# Reading an Antibody Interface on a TUDOR Domain, Change by Change

The target is a hypervirulence associated protein TUDOR domain-containing protein, and the binder is an antibody Fv made of two chains, VH and VL.

Target sequence: MTDGEKSLKKGDKVTWRSHGEDVHGTVQQKITKRTEAAGRTVAASPDDPQYRVKSDKSGRDAVHKPGALRHD

Starting binder, VH and VL: VH: QVQLVQSGGEVKKPGASVKVSCKASGYTLTNDLVSWVRQAPGQGLEWMGWILTDSRKTKYAQKVQGRVSMTIDTHTSTANMELRSLRSDDTAVYYCAKQQMAEGELDEDTNNFVWGQGTTVTVSS VL: DVVMTQSPLSLPVTLGQPASISCRSSQSLLDDDGDALLSWFQQRPGQSPRRLIYKVSDRDSGVPDRFSGSGSGTDFTLKISRVEAEDVGVYYCMQMTHEPDTFGGGTKVEIK

Here is the predicted structure of the unmutated complex.
Amino acid sequence: MTDGEKSLKKGDKVTWRSHGEDVHGTVQQKITKRTEAAGRTVAASPDDPQYRVKSDKSGRDAVHKPGALRHD
Amino acid sequence: QVQLVQSGGEVKKPGASVKVSCKASGYTLTNDLVSWVRQAPGQGLEWMGWILTDSRKTKYAQKVQGRVSMTIDTHTSTANMELRSLRSDDTAVYYCAKQQMAEGELDEDTNNFVWGQGTTVTVSS
Amino acid sequence: DVVMTQSPLSLPVTLGQPASISCRSSQSLLDDDGDALLSWFQQRPGQSPRRLIYKVSDRDSGVPDRFSGSGSGTDFTLKISRVEAEDVGVYYCMQMTHEPDTFGGGTKVEIK
């Protein structure tokens, strides 16, 4: 199983890359269905979830696939 | 800004096929959802389906399932929709539309729901 | 399929006055996250559609603030606070909560 890591959930601390830097933040939402964020499409499904995350420092939201997020 | 430029109008006989192209200008279709929507004369909008440019995953409306194919050519930045076994009630203006996928930061408003200019397809005997 | 019913079909308006367009869905558009994927599109005469509003109330980039959306569940409204000449056209709601995506039948806005 390529994704033997635990599924992320709201409140989990995570790290991702943005503009060449590590950003630390918190999972806000697991997205398992098609939705919209800031006018853009999140093409998620139960088999292909995505996550809305919020930077701890800036408070800005981002959407990432699981492979872009590291559990802290 | 992104522009979607569609191929020219076509006149077809029943039973023929049509391929409508939709080229993104100054932009590469690599992280987008491309939808196809048609509008019969004097009628409202009808969703036909969408394609994800990264995975090529598609979803088609049941009314056209089995007769439609949607594809992406990233080299030419072009979305294509082929509708086969045309009937007179396929006469419509066909629109492509694209919406950028949300991966990354959401603090900039860089996404628009961008529509092509439309392609008139007339199916008549 | 979710049926989207718009009213009125035709809406004659006076310049500078408010306008209100209704959209009702045949089933709730509320998803498990408390969001409804309801969009509004404008189609000016002879032009392609343009998205105005997504997720019920979020205004798309470049859309004037005189356009606002509201509603929940099955009842949704697009409001134009002060109608301008450029607002003439047909307005469509569309839901994406339930596959397949479906449009309302349209509301034609005309100047009296």
């Amino acid at each position: 199983m390529t994704d033997g890591e635990k599924s992320l959930k709201k409140g989990d601390k995570v790290t991702w890359r943005s503009h060449g830097e590590d950003v630390h933040g918190t999972v806000q939402q697991k997205i398992t269905k098609r939705t919209e964020a800031a006018g853009r499409t999140v093409a998620a499904s139960p088999d292909d979830p995505q996550y809305r995350v919020k930077s701890d420092k800036s408070g800005r939201d981002a959407v990432h696939k699981p492979g872009a997020l590291r559990h802290d | 800004q992104v522009q979607l430029v569609q191929s020219g109008g076509e006149v077809k006989k029943p039973g023929a096929s049509v391929k409508v192209s939709c080229k993104a200008s100054g932009y590469t279709l690599t992280n987008d959802l491309v939808s196809w929507v048609r509008q019969a004369p004097g009628q409202g909008l009808e969703w036909m389906g969408w394609i994800l440019t990264d995975s090529r995953k598609t979803k088609y409306a049941q009314k056209v399932q089995g007769r439609v194919s949607m594809t992406i050519d990233t080299h030419t930045s072009t979305a294509n929709m082929e509708l086969r076994s045309l009937r007179s009630d396929d006469t419509a203006v066909y629109y492509c539309a694209k919406q950028q996928m949300a991966e990354g930061e959401l603090d900039e408003d860089t996404n628009n729901f961008v529509w092509g200019q439309g392609t008139t397809v007339t199916v008549s005997s | 399929d979710v049926v989207m019913t718009q009213s009125p079909l035709s809406l004659p308006v006076t310049l500078g006055q408010p306008a209100s367009i209704s959209c009702r869905s045949s089933q709730s558009l509320l998803d498990d996250d408390g969001d409804a994927l309801l969009s509004w599109f404008q189609q000016r005469p002879g032009q392609s559609p343009r998205r105005l509003i997504y997720k019920v109330s979020d205004r798309d980039s470049g859309v004037p603030d005189r356009f606002s959306g509201s509603g929940s569940g099955t009842d949704f409204t697009l409001k134009i606070s002060r109608v301008e000449a450029e607002d003439v056209g047909v307005y469509y709601c569309m839901q994406m909560t339930h596959e397949p995506d479906t449009f309302g039948g349209g509301t034609k806005v005309e100047i009296k």

Residues are numbered sequentially along each chain, so antibody numbers may differ from standard schemes. Binder residues carry a VH or VL label; the others belong to the target.

The site is built mostly from target strands and the loops between them. It mixes basic residues (K33, R34, R40, R60, K65) with small or apolar ones (A37, A38, A43, V63) and an acidic one, E36. In the starting design, the long CDR-H3 of VH lies along this surface. Its Q100 and A102 pair backbone to backbone with T41, G104 pairs with V63, and L106 pairs with D61 while its side chain sits among A37, A38, A62 and V63. On the VL side, R51 forms a salt bridge with E36, and D101 forms one with R34.

Each step applies one or more changes to the baseline, meaning the best design so far. A change that improves the prediction joins the baseline; otherwise the baseline stays as it is. Structures and binding outcomes here are all computed, not measured, and only experiments could confirm them.

## Step 1: VH M101Q

Q: Does the VH M101Q variant retain less affinity for the target than the baseline?

A: No, it is predicted to hold more, so M101Q joins the baseline. Position 101 is in CDR-H3, where the methionine rests against A43. The glutamine makes only light contact with R40, T41, A43 and K65, and nearby VH Q99 loses its hydrogen bond to T41. On contacts alone this looks like a loss, so the contacts don't explain the gain. One possibility is that a polar side chain is simply more at ease among these largely polar neighbors.

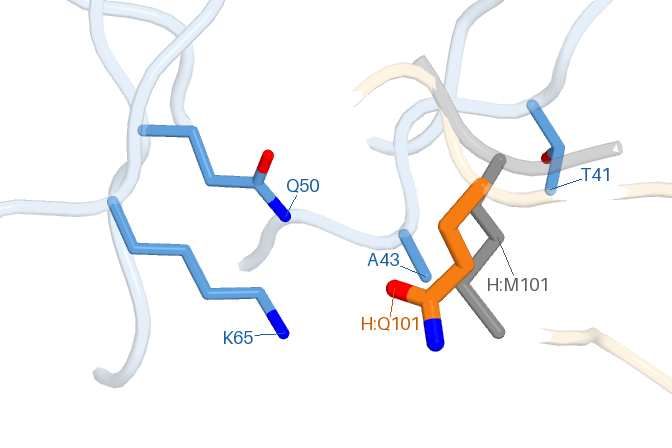
VH M101Q in close-up, with the old side chain in gray, the new one in orange and target residues T41, A43, Q50 and K65 in blue. Each close-up shows one of several predicted models, with close polar atoms joined by dashes; the text follows the consensus of the predictions, so the two can differ.

## Step 2: VH G104H + L106H

Q: Does VH G104H + L106H reduce the binder's affinity for the target?

A: Yes, predicted affinity falls by a wide margin, and the baseline stays. Both positions are in CDR-H3. G104 pairs its backbone with V63, and L106 does the same with D61 while its side chain packs on A37, A38, D61 and V63. With histidines in place, both backbone pairings disappear. H104 only grazes its surroundings, and H106 keeps just a light touch on R40. Histidine is more polar than leucine, which probably suits this apolar pocket poorly. Since the two changes come together, their shares of the damage can't be separated.

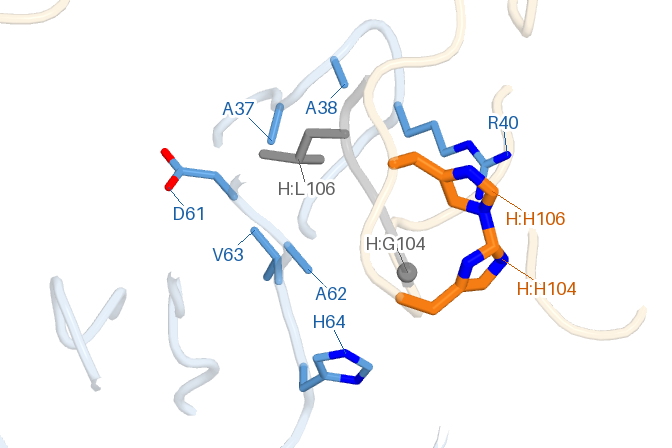
VH L106H and G104H in close-up, with target residues A37, A38, R40, D61, A62, V63 and H64.

## Step 3: VH L52E + VL S39T

Q: Can I order VH L52E + VL S39T without worrying about losing binding?

A: No, binding likely drops, and the predicted drop is large. The baseline is unchanged. VH L52, in CDR-H2, packs on A43; the glutamate that replaces it hardly meets that alanine. Its neighbor VH D54 also loses a salt bridge with K65. VL S39, in CDR-L1, lightly touches E36, and threonine does the same. The likelier culprit is therefore L52E, because a charged side chain gains little from an alanine, but the pair is not tested apart.

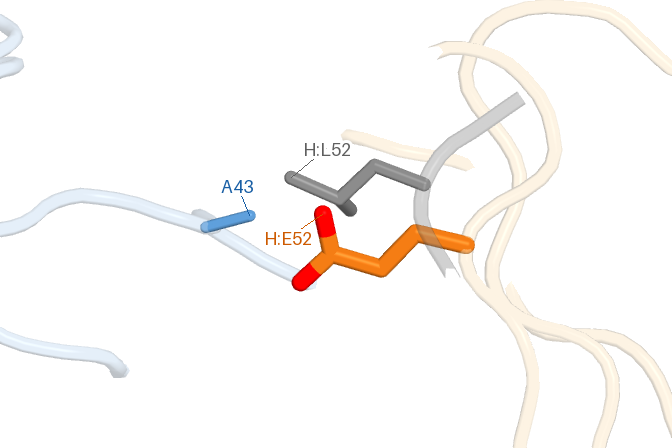
VH L52E in close-up beside target residue A43.

## Step 4: VL S39V + D101E

Q: Report the expected binding outcome of VL S39V + D101E relative to the baseline.

A: Likely comparable, so the baseline carries on without these changes. VL D101 is in CDR-L3 and forms a salt bridge with R34. Glutamate is one carbon longer but has the same negative charge, and the salt bridge survives. At position 39, valine gives up the serine's slight contact with E36. The even result fits the idea that the charge at 101 counts for more than the exact length of the side chain.

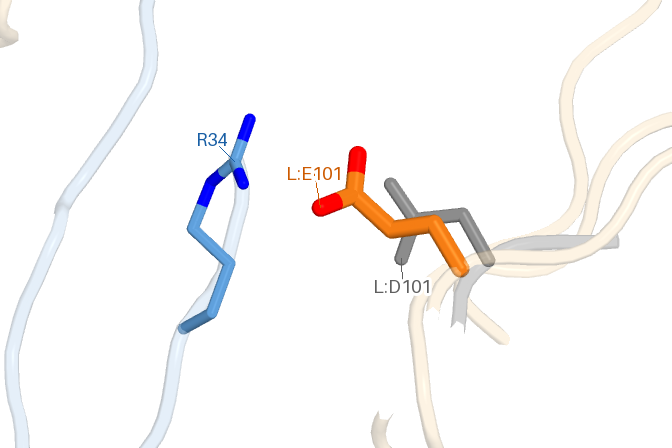
VL D101E in close-up with target residue R34.

## Step 5: VH A102P + VL D101G

Q: What would you expect if VH A102P + VL D101G were applied to the binder and then tested against the target?

A: Expect much weaker binding, according to the prediction; the baseline stays. VH A102 packs on R40 and pairs its backbone with T41, in the middle of CDR-H3. VL D101 holds its salt bridge with R34. For the variant, the model can't settle on a reliable placement against the target, so there are no new contacts to read. Proline stiffens the backbone and glycine removes a charge, and either could plausibly hurt here. This step can't say which matters more.

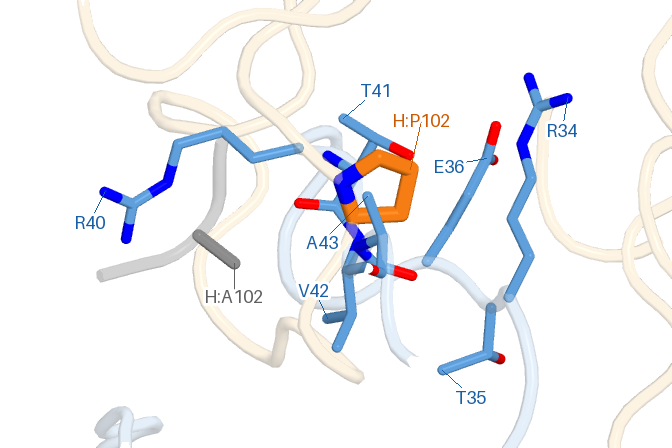
VH A102P in close-up, the variant laid onto the earlier design's pose, with target residues R34, T35, E36, R40, T41, V42 and A43.

## Step 6: VH L33M + R56G + Q100E

Q: Does the VH L33M + R56G + Q100E variant retain less affinity for the target than the baseline?

A: No, it is predicted to hold more, and all three changes join the baseline. In CDR-H1, L33 packs on T41; methionine keeps that contact and adds R34. In CDR-H2, position 56 has no steady contact with the target before or after. In CDR-H3, E100 keeps what Q100 had, packing on R40 and pairing its backbone with T41, but now brings a negative charge close to that arginine, which is a plausible help. Elsewhere, VH N31 gains a hydrogen bond to K65, Q101 packs on T41 and E105 packs on R60, while A102 no longer packs on R40. The credit belongs to the trio, not to any one member.

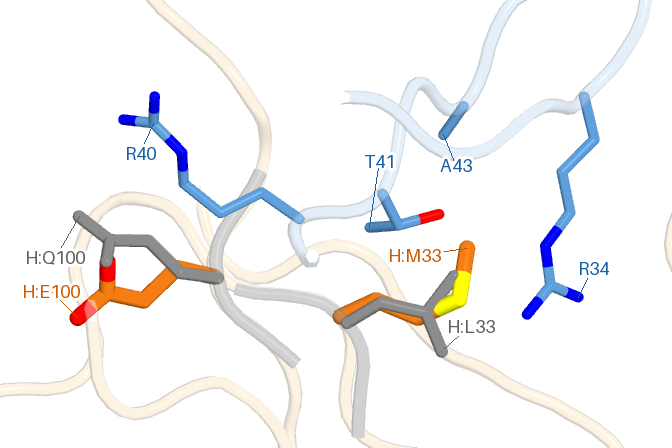
VH L33M and Q100E in close-up, with target residues R34, R40, T41 and A43.

## Step 7: VH L52I + E108W

Q: Does VH L52I + E108W reduce the binder's affinity for the target?

A: Yes, predicted affinity decreases, and the baseline stays. I52 still packs on A43, just as the leucine does. E108, in CDR-H3, sits lightly against H19 and R40; the tryptophan turns up near A38 instead. VH N31 loses its hydrogen bond to K65, and E105 swaps its bond to S18 for a salt bridge with R60. Removing a negative charge near R40 may be part of the cost, though the two changes are not separated.

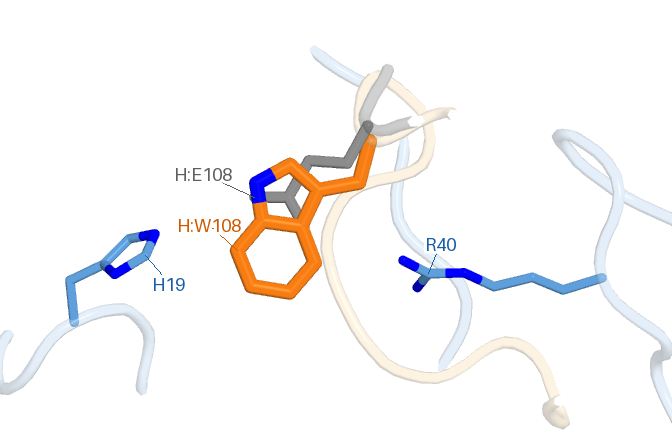
VH E108W in close-up, with target residues H19 and R40.

## Step 8: VH D107E

Q: Can I order VH D107E without worrying about losing binding?

A: Yes, binding should hold about steady by this prediction, though with no gain the baseline is kept. D107, in CDR-H3, forms a salt bridge with R60. The longer glutamate doesn't keep it and only brushes A38. VH E105 takes over the salt bridge with R60, giving up its hydrogen bond to S18, and VL M96 stops packing on R34. The likely reason for the even result is that R60 still has an acidic partner.

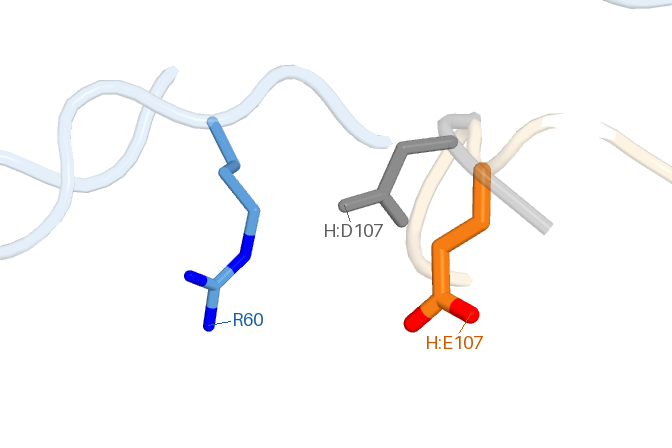
VH D107E in close-up with target residue R60.

## Step 9: VL D31Y

Q: Report the expected binding outcome of VL D31Y relative to the baseline.

A: Likely comparable, and the baseline stays. D31, in CDR-L1, is only loosely placed by K33. Tyrosine packs on K33, and its side chain hydrogen-bonds to the backbone of R34. Against that, VL D33 loses a hydrogen bond to Q29 and VL M96 stops packing on E36. The local gains and the losses nearby probably offset each other.

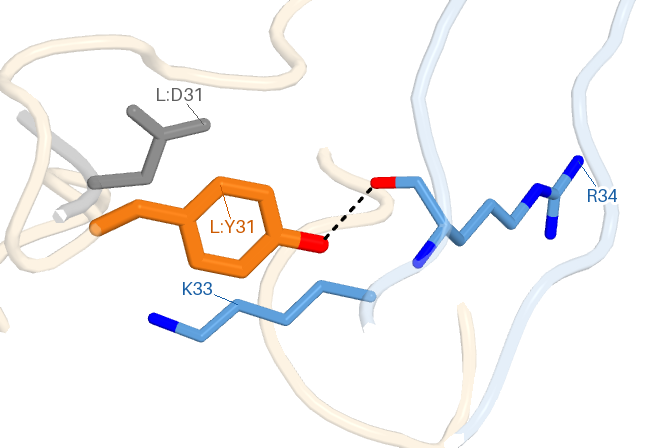
VL D31Y in close-up, with target residues K33 and R34.

## Step 10: VH D107S

Q: What would you expect if VH D107S were applied to the binder and then tested against the target?

A: Expect roughly unchanged binding, as predicted; the baseline stays. Serine has no charge, so the salt bridge from position 107 to R60 is gone. The backbone of S107 hydrogen-bonds to R40 instead. As with glutamate here, VH E105 picks up R60 and lets go of S18. That substitution by a neighbor likely explains why position 107 can change so freely.

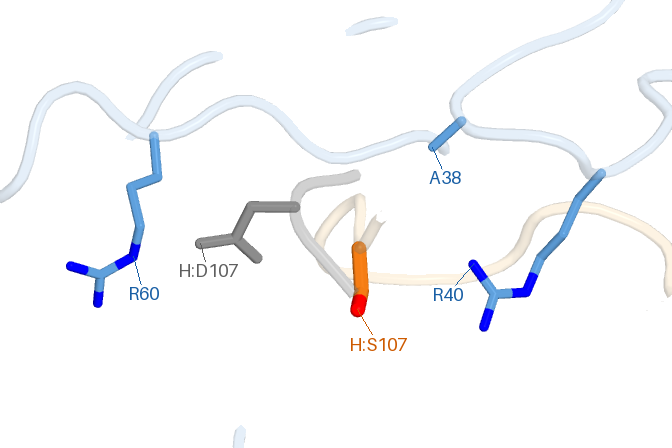
VH D107S in close-up, with target residues A38, R40 and R60.

## Step 11: VH E100Y

Q: Does the VH E100Y variant retain less affinity for the target than the baseline?

A: Yes, it is predicted to retain less, so E100 stays in the baseline. The listed contacts at the position barely differ: tyrosine, like glutamate, packs on R40 and pairs its backbone with T41. What goes is the negative charge beside R40, a likely reason for the drop. VH N31 also loses its hydrogen bond to K65, which may contribute.

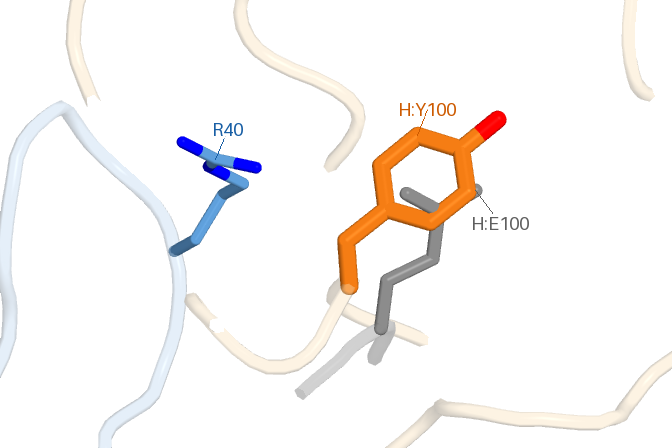
VH E100Y in close-up with target residue R40.

## Step 12: VL D32I

Q: Does VL D32I reduce the binder's affinity for the target?

A: No, predicted affinity seems steady, and the baseline is kept. In CDR-L1, D32 forms a salt bridge with K33. Isoleucine can't, and it makes no steady contact with the target. VH N31 loses its bond to K65 as well. The contacts alone would suggest some cost; perhaps this salt bridge is too exposed to add much.

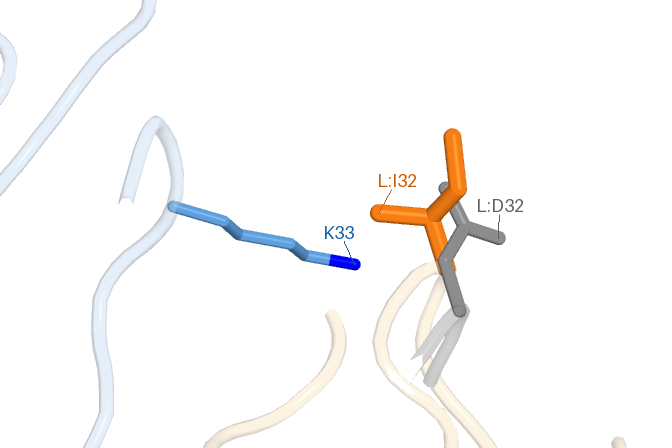
VL D32I in close-up with target residue K33.

## Step 13: VH Q99R + Q101W + VL M96K

Q: Can I order VH Q99R + Q101W + VL M96K without worrying about losing binding?

A: No, binding likely drops, and by a lot; the baseline stays. In CDR-H3, Q99 hydrogen-bonds to E36 and packs on T41, and Q101 also packs on T41. In CDR-L3, M96 packs on R34 and E36. With all three replaced, the model finds no dependable placement, so the new contacts can't be read. A lysine beside R34 probably adds repulsion, but the fault can't be divided among the three.

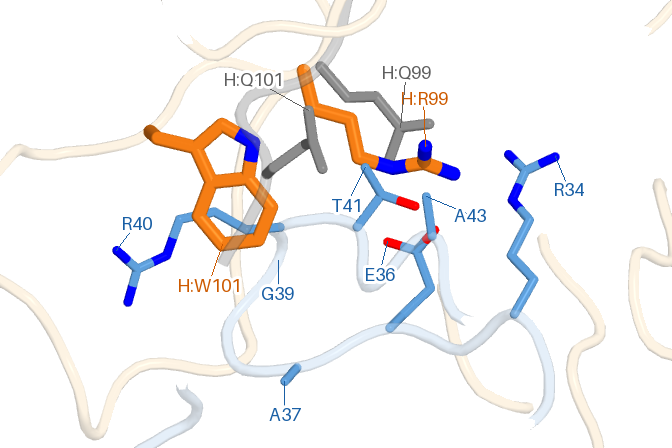
VH Q99R and Q101W in close-up, the variant laid onto the earlier design's pose, with target residues R34, E36, A37, G39, R40, T41 and A43.

## Step 14: VL D101K

Q: Report the expected binding outcome of VL D101K relative to the baseline.

A: Likely impaired, and severely; the baseline stays. This change stands alone, so the predicted loss belongs to it. D101 forms a salt bridge with R34, and lysine sets a positive charge where a negative one was. Repulsion from R34 is the natural inference. Once again, the model has no trustworthy placement for the variant.

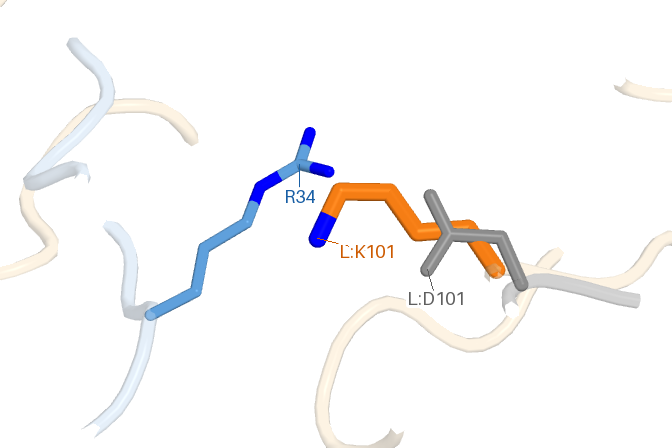
VL D101K in close-up, the variant laid onto the earlier design's pose, with target residue R34.

## Step 15: VH T110W + N112P

Q: What would you expect if VH T110W + N112P were applied to the binder and then tested against the target?

A: Expect stronger binding, probably, and both changes join the baseline. T110, late in CDR-H3, only grazes R40. The tryptophan packs on G39 and R40, and its side chain hydrogen-bonds to the backbone of A38. N112 lightly touches A38 and G39, while the proline makes no steady contact. Nearby, the backbone of VH L106 gains a hydrogen bond to R40, and E108 packs on H19. The broad aromatic surface of W110 is a likely source of the gain, though the proline's part is untested.

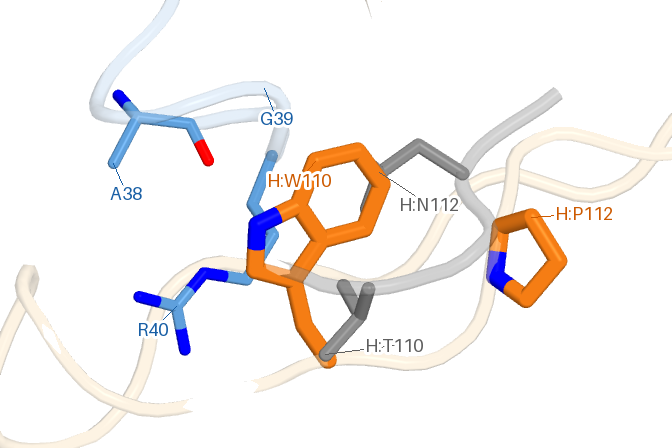
VH T110W and N112P in close-up, with target residues A38, G39 and R40.

## The final design

The best design is the baseline after this last step. It carries VH L33M, R56G, Q100E, M101Q, T110W and N112P, with VL as it began, and it is predicted to bind far better than the start.

Final binder, VH and VL: VH: QVQLVQSGGEVKKPGASVKVSCKASGYTLTNDMVSWVRQAPGQGLEWMGWILTDSGKTKYAQKVQGRVSMTIDTHTSTANMELRSLRSDDTAVYYCAKQEQAEGELDEDWNPFVWGQGTTVTVSS VL: DVVMTQSPLSLPVTLGQPASISCRSSQSLLDDDGDALLSWFQQRPGQSPRRLIYKVSDRDSGVPDRFSGSGSGTDFTLKISRVEAEDVGVYYCMQMTHEPDTFGGGTKVEIK

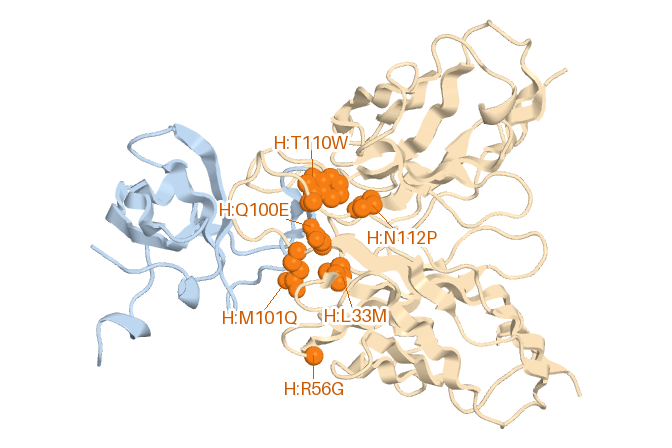
The whole final complex, with the target in pale blue, the binder in pale orange and the side chains that differ from the start as orange spheres.

## What this target wants from a binder

The predictions favor a CDR-H3 that runs along the target strands, with VH 100 and 102 paired to T41, 104 to V63 and 106 to D61. Leucine suits 106, among the alanines and V63. Proline at 102 and histidines at 104 and 106 all appear in losing combinations, so avoiding them is sensible but not proven one by one.

The basic residues call for acidic partners. At VL 101, aspartate or glutamate serves R34, and lysine is clearly unfavorable. At VH 100, glutamate is favored over tyrosine beside R40. R60 wants an acid too, but VH E105 can supply it, which leaves 107 tolerant of aspartate, glutamate or serine. Not every charge pays: VL 31 and 32 accept a tyrosine or an isoleucine with little predicted change.

Elsewhere, shape and polarity guide the choice. VH 52 appears to want an aliphatic residue against A43, not a charge. VH 101 favors glutamine over methionine. VH 110 probably rewards a large aromatic over A38, G39 and R40, and VL 96 is best left as methionine near R34, with doubt remaining because its lysine was tried only in company.